Interviewer: A tyrosine on one of the target's loops sits against a helix of this 67-residue minibinder. The target is a SpaA-like prealbumin fold domain-containing protein from Clostridium.

Its sequence is MNDTFSEVDSQSTDNANGEIIVTSVLGSGENELLQGVKINLYKINGLSPVLIESKITDEEGKVIFGGIENGCYRIIEIIDKRYFEKPKYTKWNEITIDDANKKQNLVVINKIKKLAAQNEHRI

The starting binder is NREEEEETLRELFSLIKNLPIRNIVYIFELIENPKLTTSDIVSETQKLKKVDKKKLEQVIEKLKAMQ

Here is the predicted structure of the unmutated complex.
Amino acid sequence: MNDTFSEVDSQSTDNANGEIIVTSVLGSGENELLQGVKINLYKINGLSPVLIESKITDEEGKVIFGGIENGCYRIIEIIDKRYFEKPKYTKWNEITIDDANKKQNLVVINKIKKLAAQNEHRI
Amino acid sequence: NREEEEETLRELFSLIKNLPIRNIVYIFELIENPKLTTSDIVSETQKLKKVDKKKLEQVIEKLKAMQ
């Protein structure tokens, strides 16, 4: 009994094979990649989203969330609102992982708030 | 000069791209500080990334002049 149970447990971990790749960029058409941006992955369960992982974009502006179970997820980028506008998500920020969609890619587009507007002497 | 500021910001990013966003934010904070000179900001930026000094000076001077 115990030996069979161990092997079944090992097989169960192999089924979490989903992958979510997030790329954070600046601007609309230039691939100016943003390193050091925090990306949070939440699992949506119908009540309250549960934070699964928090990662920082690498030198390619990317985060890879591997070993993802089937389910519905939400991506939230954390960026400094003093200098950046709210992020825009190219494929809405909710993602489904299922047997037909094991690998998902999301691009987050960031725009700088104007420095002149931030520094203007308001009248 | 909204278009000029946007072009100048793109020039800045071309010089400091690949810096972590925390460092980019820091450089913006320096630019916003009216007590800092272009030379001060260039010196601080060079500590973070070795960039073309003359191009950086030109870009920072333009941005400060727009404030």

How do they meet?

Designer: That tyrosine is the target's Y83, and the binder's second helix lines it with V25, F28, E29 and E32. The binder's I21 rests on the target's G36, V37, I79 and F84, while the first helix reaches the target's K114 and L115. All structures and binding effects here, however believable, are computed rather than measured.

Interviewer: Every swap is in the binder, and the best design so far is the parent. Which binds more strongly, F28Y or the parent?

Designer: The parent, the predictions say. In the second helix, F28 packs against the target's Y83 and L115, but tyrosine keeps only Y83. Its added hydroxyl may fit poorly beside a greasy leucine.

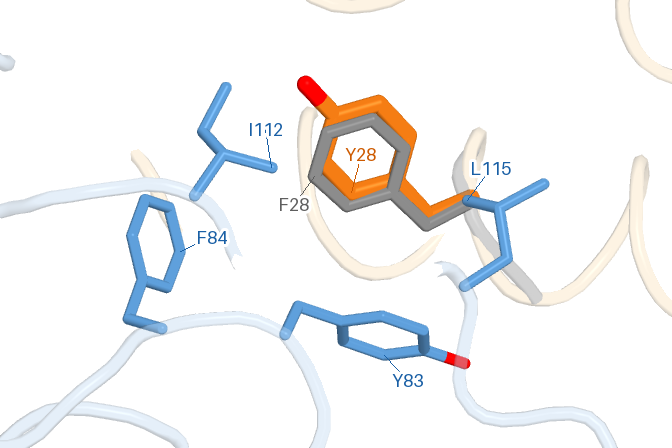
F28Y near the target's Y83, F84, I112 and L115, with the old side chain gray, the new one orange and target residues blue. Each close-up shows one of several predicted models, with close polar atoms joined by dashes; the text goes by what most predictions agree on, which may be fewer bonds.

Interviewer: Is E5V a gain or a loss?

Designer: A predicted wash, so the parent stays. E5, in the first helix, hydrogen-bonds to the backbone of the target's L115 and A116. Valine can't do that and finds no lasting contact, so those bonds seem to contribute little.

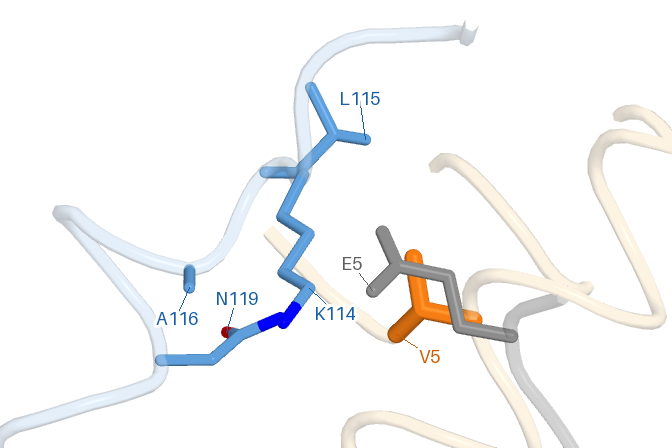
E5V near the target's K114, L115 and A116.

Interviewer: Is V25T likely to strengthen binding?

Designer: No, it is predicted to be neutral and isn't kept. Threonine has roughly valine's shape and lies against the same target residues, D80 and Y83, which may explain the tolerance. Elsewhere, the binder's E5 loses its bond to the target's A116, and I21 loses the target's I79, at no evident cost.

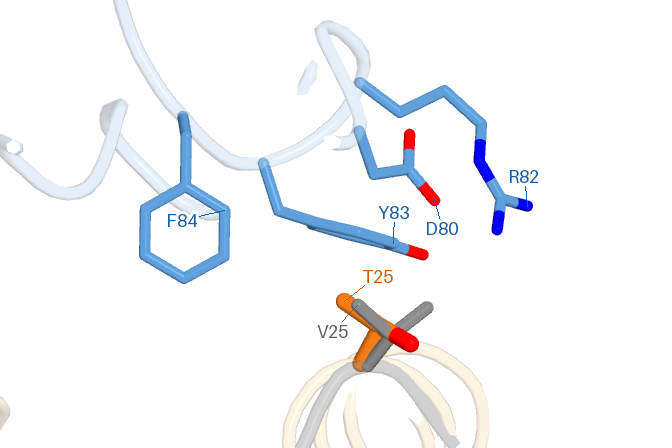
V25T near the target's D80, R82, Y83 and F84.

Interviewer: Would F13M hurt the binder's grip?

Designer: No, it improves the modelled grip and becomes the parent. F13, in the first helix, touches the target's L26, E32 and I112. Methionine keeps the hydrophobic partners and leaves the glutamate. A flexible chain may settle there more comfortably than a rigid ring, though no new contact explains the gain.

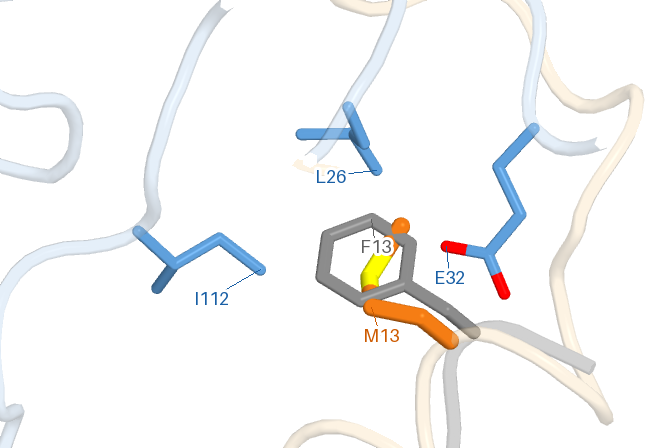
F13M near the target's L26, E32 and I112.

Interviewer: Does R2F gain or lose affinity?

Designer: Neither; predicted affinity holds, and the parent stays. R2, at the start of the first helix, puts a positive charge near the target's K114. Phenylalanine removes that charge and leans on the lysine, but any repulsion at this tip was apparently minor.

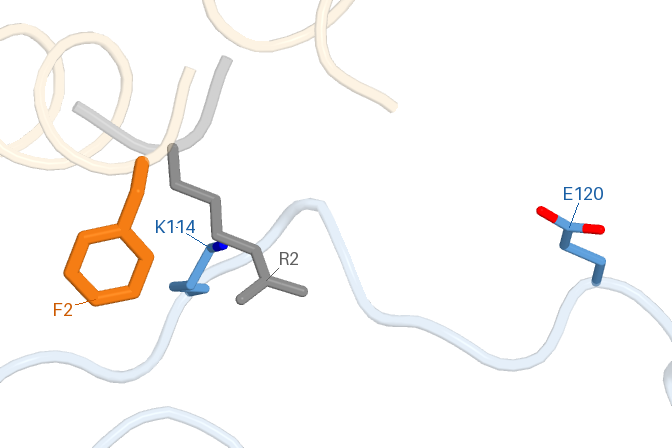
R2F near the target's K114 and E120.

Interviewer: Rank N18G with E32D against the parent.

Designer: The variant appears stronger in the prediction, and both swaps carry forward. Binder residue 18, in a loop, only grazes the target's Q35 either way. In the second helix, the shorter D32 keeps glutamate's hydrogen bond and packing with the target's Y83. What's new is that the binder's P20 meets the target's Q35, and its L63 meets the target's L115. Glycine may let the loop settle differently, but neither swap can be credited alone.

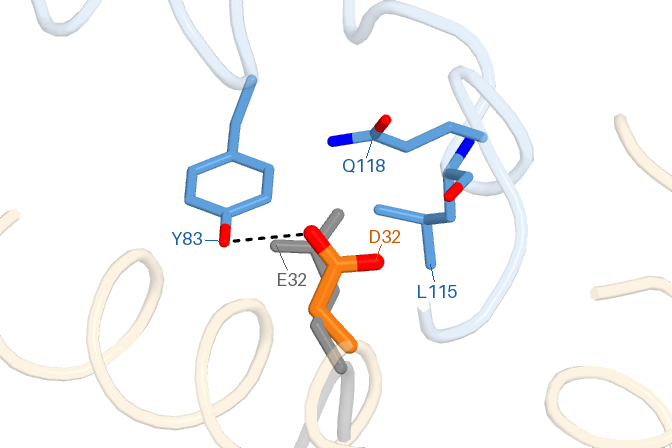
The binder's E32D near the target's Y83, L115 and Q118.

Interviewer: Gain or loss for Q46L?

Designer: Seemingly neither in the model, so it isn't adopted. Neither side chain at this third-helix position holds on to the target. The binder's G18 gains a backbone hydrogen bond to the target's E32, while L63 lets go of the target's L115, with no net effect.

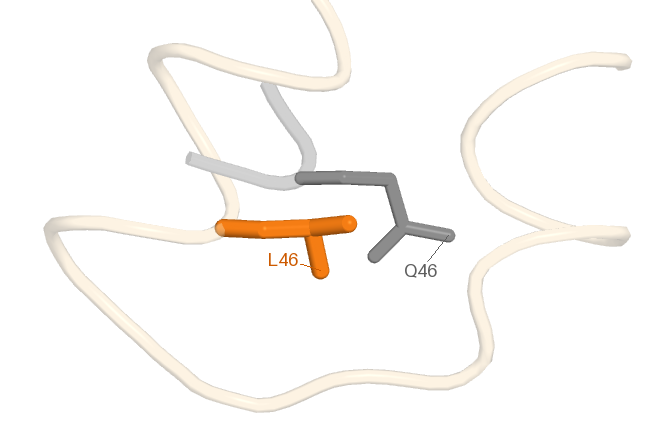
Q46L, with no target residue close enough to draw.

Interviewer: Is R2H with E29R likely to strengthen binding?

Designer: No, the pair is predicted to weaken it and is dropped. H2 moves out of contact with the target. In the second helix, E29 forms a salt bridge with the target's R82; arginine still packs on R82 and Y83 but sets positive against positive. I suspect that reversal, since position 2 tolerated phenylalanine. The shifts at the binder's G18 and L63 repeat those of the neutral Q46L design.

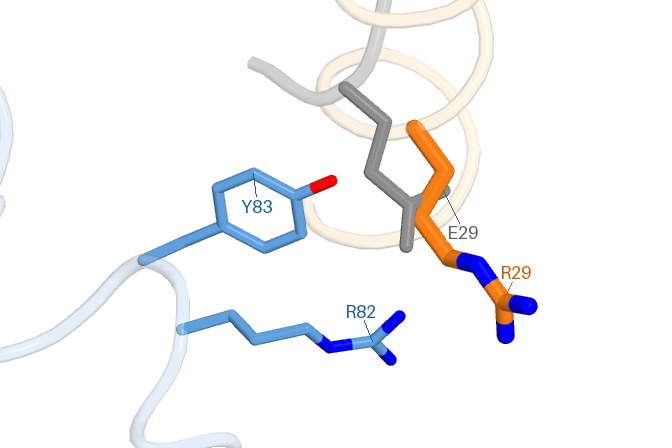
E29R near the target's R82 and Y83.

Interviewer: Would V25A with E29Q hurt the grip?

Designer: Yes, the computed grip is far weaker, so the parent stands. Alanine only brushes the target's D80 and Y83, where valine sat snugly. Glutamine keeps Y83 but loses both the packing and the salt bridge with the target's R82. Lost bulk and lost charge could each contribute.

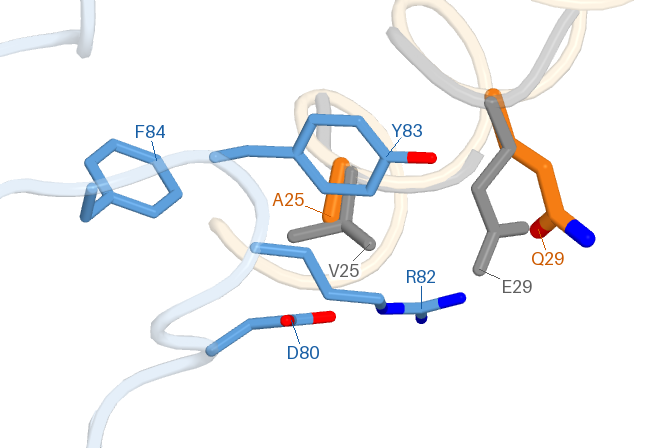
V25A and E29Q near the target's D80, R82, Y83 and F84.

Interviewer: Assess E6I with T8A: is affinity gained or lost?

Designer: Gained, by prediction, and this is the new parent. Both sit in the first helix, where neither original residue has a stable target contact. Isoleucine now packs against the target's L115, a natural hydrophobic pairing. A8 stays clear of the target, though alanine may steady the helix, so the credit can't be divided.

The binder also shifts. Its E5 trades a hydrogen bond to the target's L115 backbone for a salt bridge with K114. The binder's I21 adds the target's L34, and L63 leaves the target's L115.

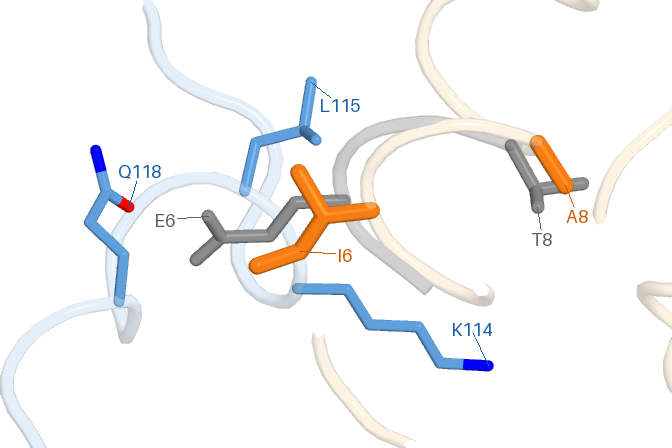
E6I and T8A near the target's K114, L115 and Q118, with the old binder laid onto the new pose.

Interviewer: Which binds more strongly, I6E with F28E or the parent?

Designer: The parent, by a wide predicted margin. Glutamate at position 6 leaves the target's L115 and forms a salt bridge with K114, while the binder's E5 loses its own. F28, which in this parent lies against the target's Y83 and I112, becomes an acid touching only Y83. The binder's M13 picks up the target's L26, but I21 loses the target's L34. Replacing hydrophobic packing with charge probably does the damage.

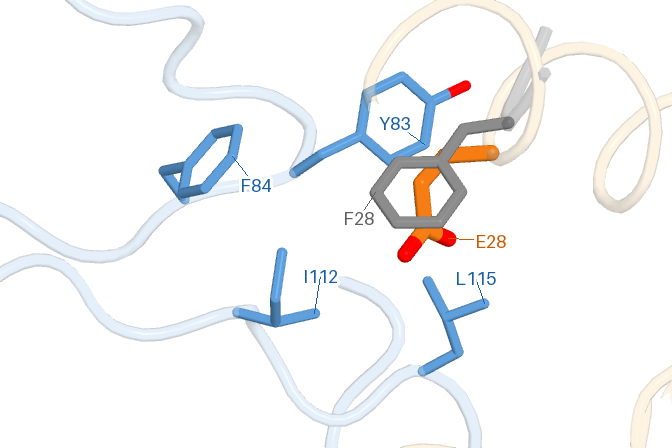
F28E near the target's Y83, F84, I112 and L115.

Interviewer: Is V25T with E29R a gain or a loss?

Designer: A large predicted loss, and it is discarded. T25 keeps the target's Y83 and exchanges D80 for F84. R29 removes an acid from near the target's D80, but again confronts R82 with a like charge in place of the salt bridge. The binder's E5 also loses its bridge to the target's K114. V25T alone was neutral in an earlier parent, which points toward E29R, though the swaps may compound.

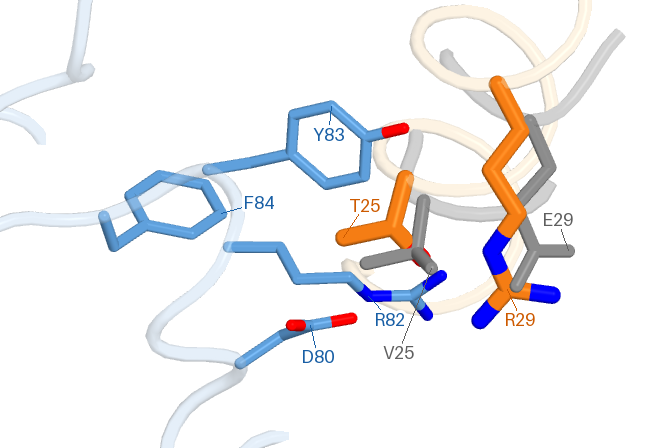
V25T and E29R near the target's D80, R82, Y83 and F84.

Interviewer: Is P20L likely to strengthen binding?

Designer: No, modelled binding weakens, and proline stays. Both residues rest on the target's Q35 from the loop before the second helix. Around them, the binder's E5 and K17 lose salt bridges to the target's K114 and E30, and I21 slips off the target's I79. New contacts with the target's L26, F84 and L115 backbone don't compensate. Proline's rigidity may help position the binder's neighboring I21.

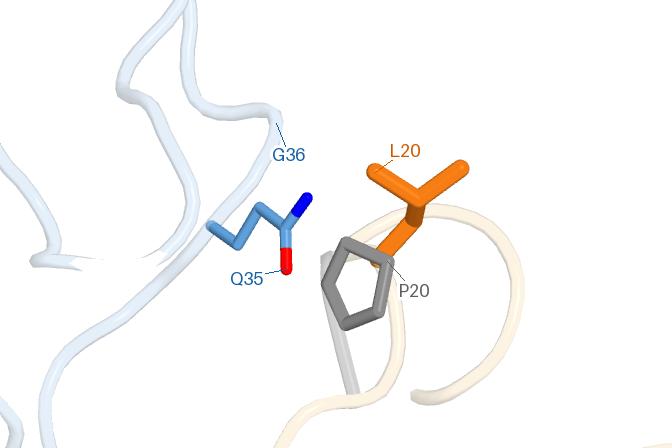
P20L near the target's Q35 and G36.

Interviewer: Would R2M with G18V hurt the grip?

Designer: Yes, it is expected to weaken binding greatly, so neither is kept. R2 only skims the target's A117 and H121, and methionine makes no lasting contact. G18 skims the target's E32 and Q35, valine only E32, and the binder's I21 loses the target's L34. Such small changes hardly explain the drop. Perhaps branched valine strains a loop shape that glycine allows, but it isn't tested alone.

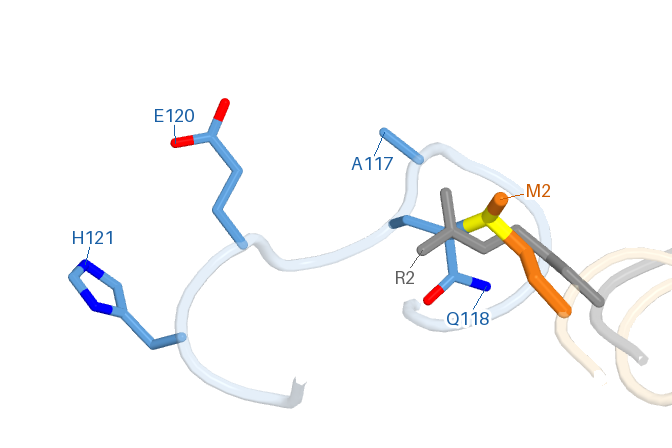
R2M near the target's A117, Q118, E120 and H121.

Interviewer: Does V25E gain or lose affinity?

Designer: It loses a great deal of predicted affinity, and valine stays. Glutamate still lies against the target's D80 and Y83, but puts a negative charge beside that aspartate. The binder's K17 also loses its bridge to the target's E30. Since polar threonine was tolerated alone, charge and perhaps length look like the trouble.

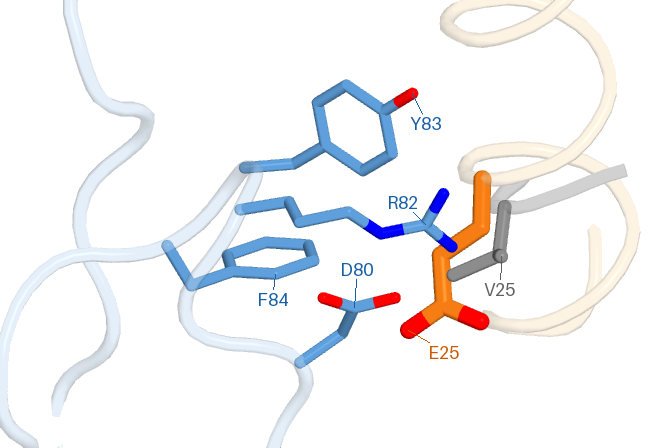
V25E near the target's D80, R82, Y83 and F84.

Interviewer: Rank R10L against the parent.

Designer: They look equivalent in the prediction, so the parent stays. At this first-helix position, both side chains pack on the target's L115, suggesting that arginine's hydrocarbon stem serves as well as leucine. The binder's K17 loses its bridge to the target's E30 here too, so that bridge seems dispensable.

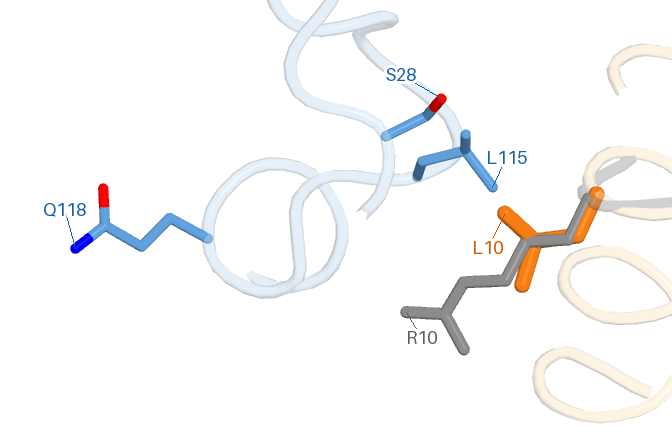
R10L near the target's S28, L115 and Q118.

Interviewer: Which design is best overall?

Designer: The one carrying E6I, T8A, F13M, N18G and E32D. It is predicted to bind far better than the start, with a confidently modelled interface.

Its sequence is NREEEIEALRELMSLIKGLPIRNIVYIFELIDNPKLTTSDIVSETQKLKKVDKKKLEQVIEKLKAMQ

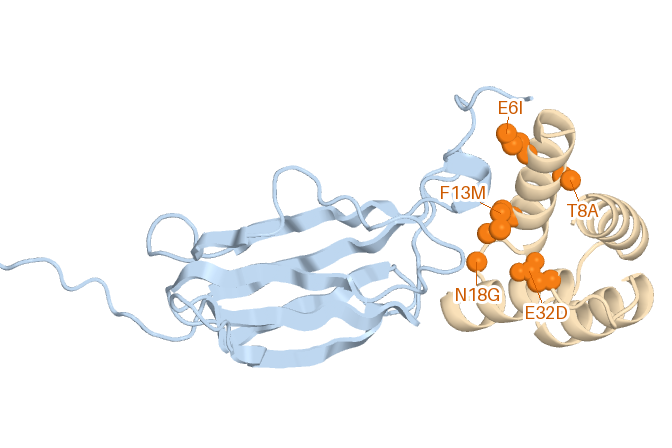
The final complex, with the target pale blue, the binder pale orange and side chains that differ from the start as orange spheres.

Interviewer: What does this target want from a binder?

Designer: Around the target's Y83, the predictions favor a compact, uncharged residue at binder position 25, phenylalanine at 28, an acid at 29 to pair with the target's R82, and a hydrogen-bonding aspartate at 32.

They favor hydrophobic cover for the target's I112 and L115, from the binder's M13, I6 and L9, with arginine or leucine at 10. The binder's I21, never varied, packs into the target's L34, G36, V37, I79 and F84 and bonds to the Q35 backbone. The loop before it fares best with G18 and P20, although G18, like I6, A8 and D32, only arrives as half of a pair. Binder positions 2, 5 and 46 look more forgiving.

The predictions disfavor an acid at 25 beside the target's D80, a hydroxyl on the ring at 28, and leucine at 20. From paired swaps, they also suggest avoiding a positive charge at 29, alanine at 25, valine at 18, and acids in place of the hydrophobic residues at 6 and 28.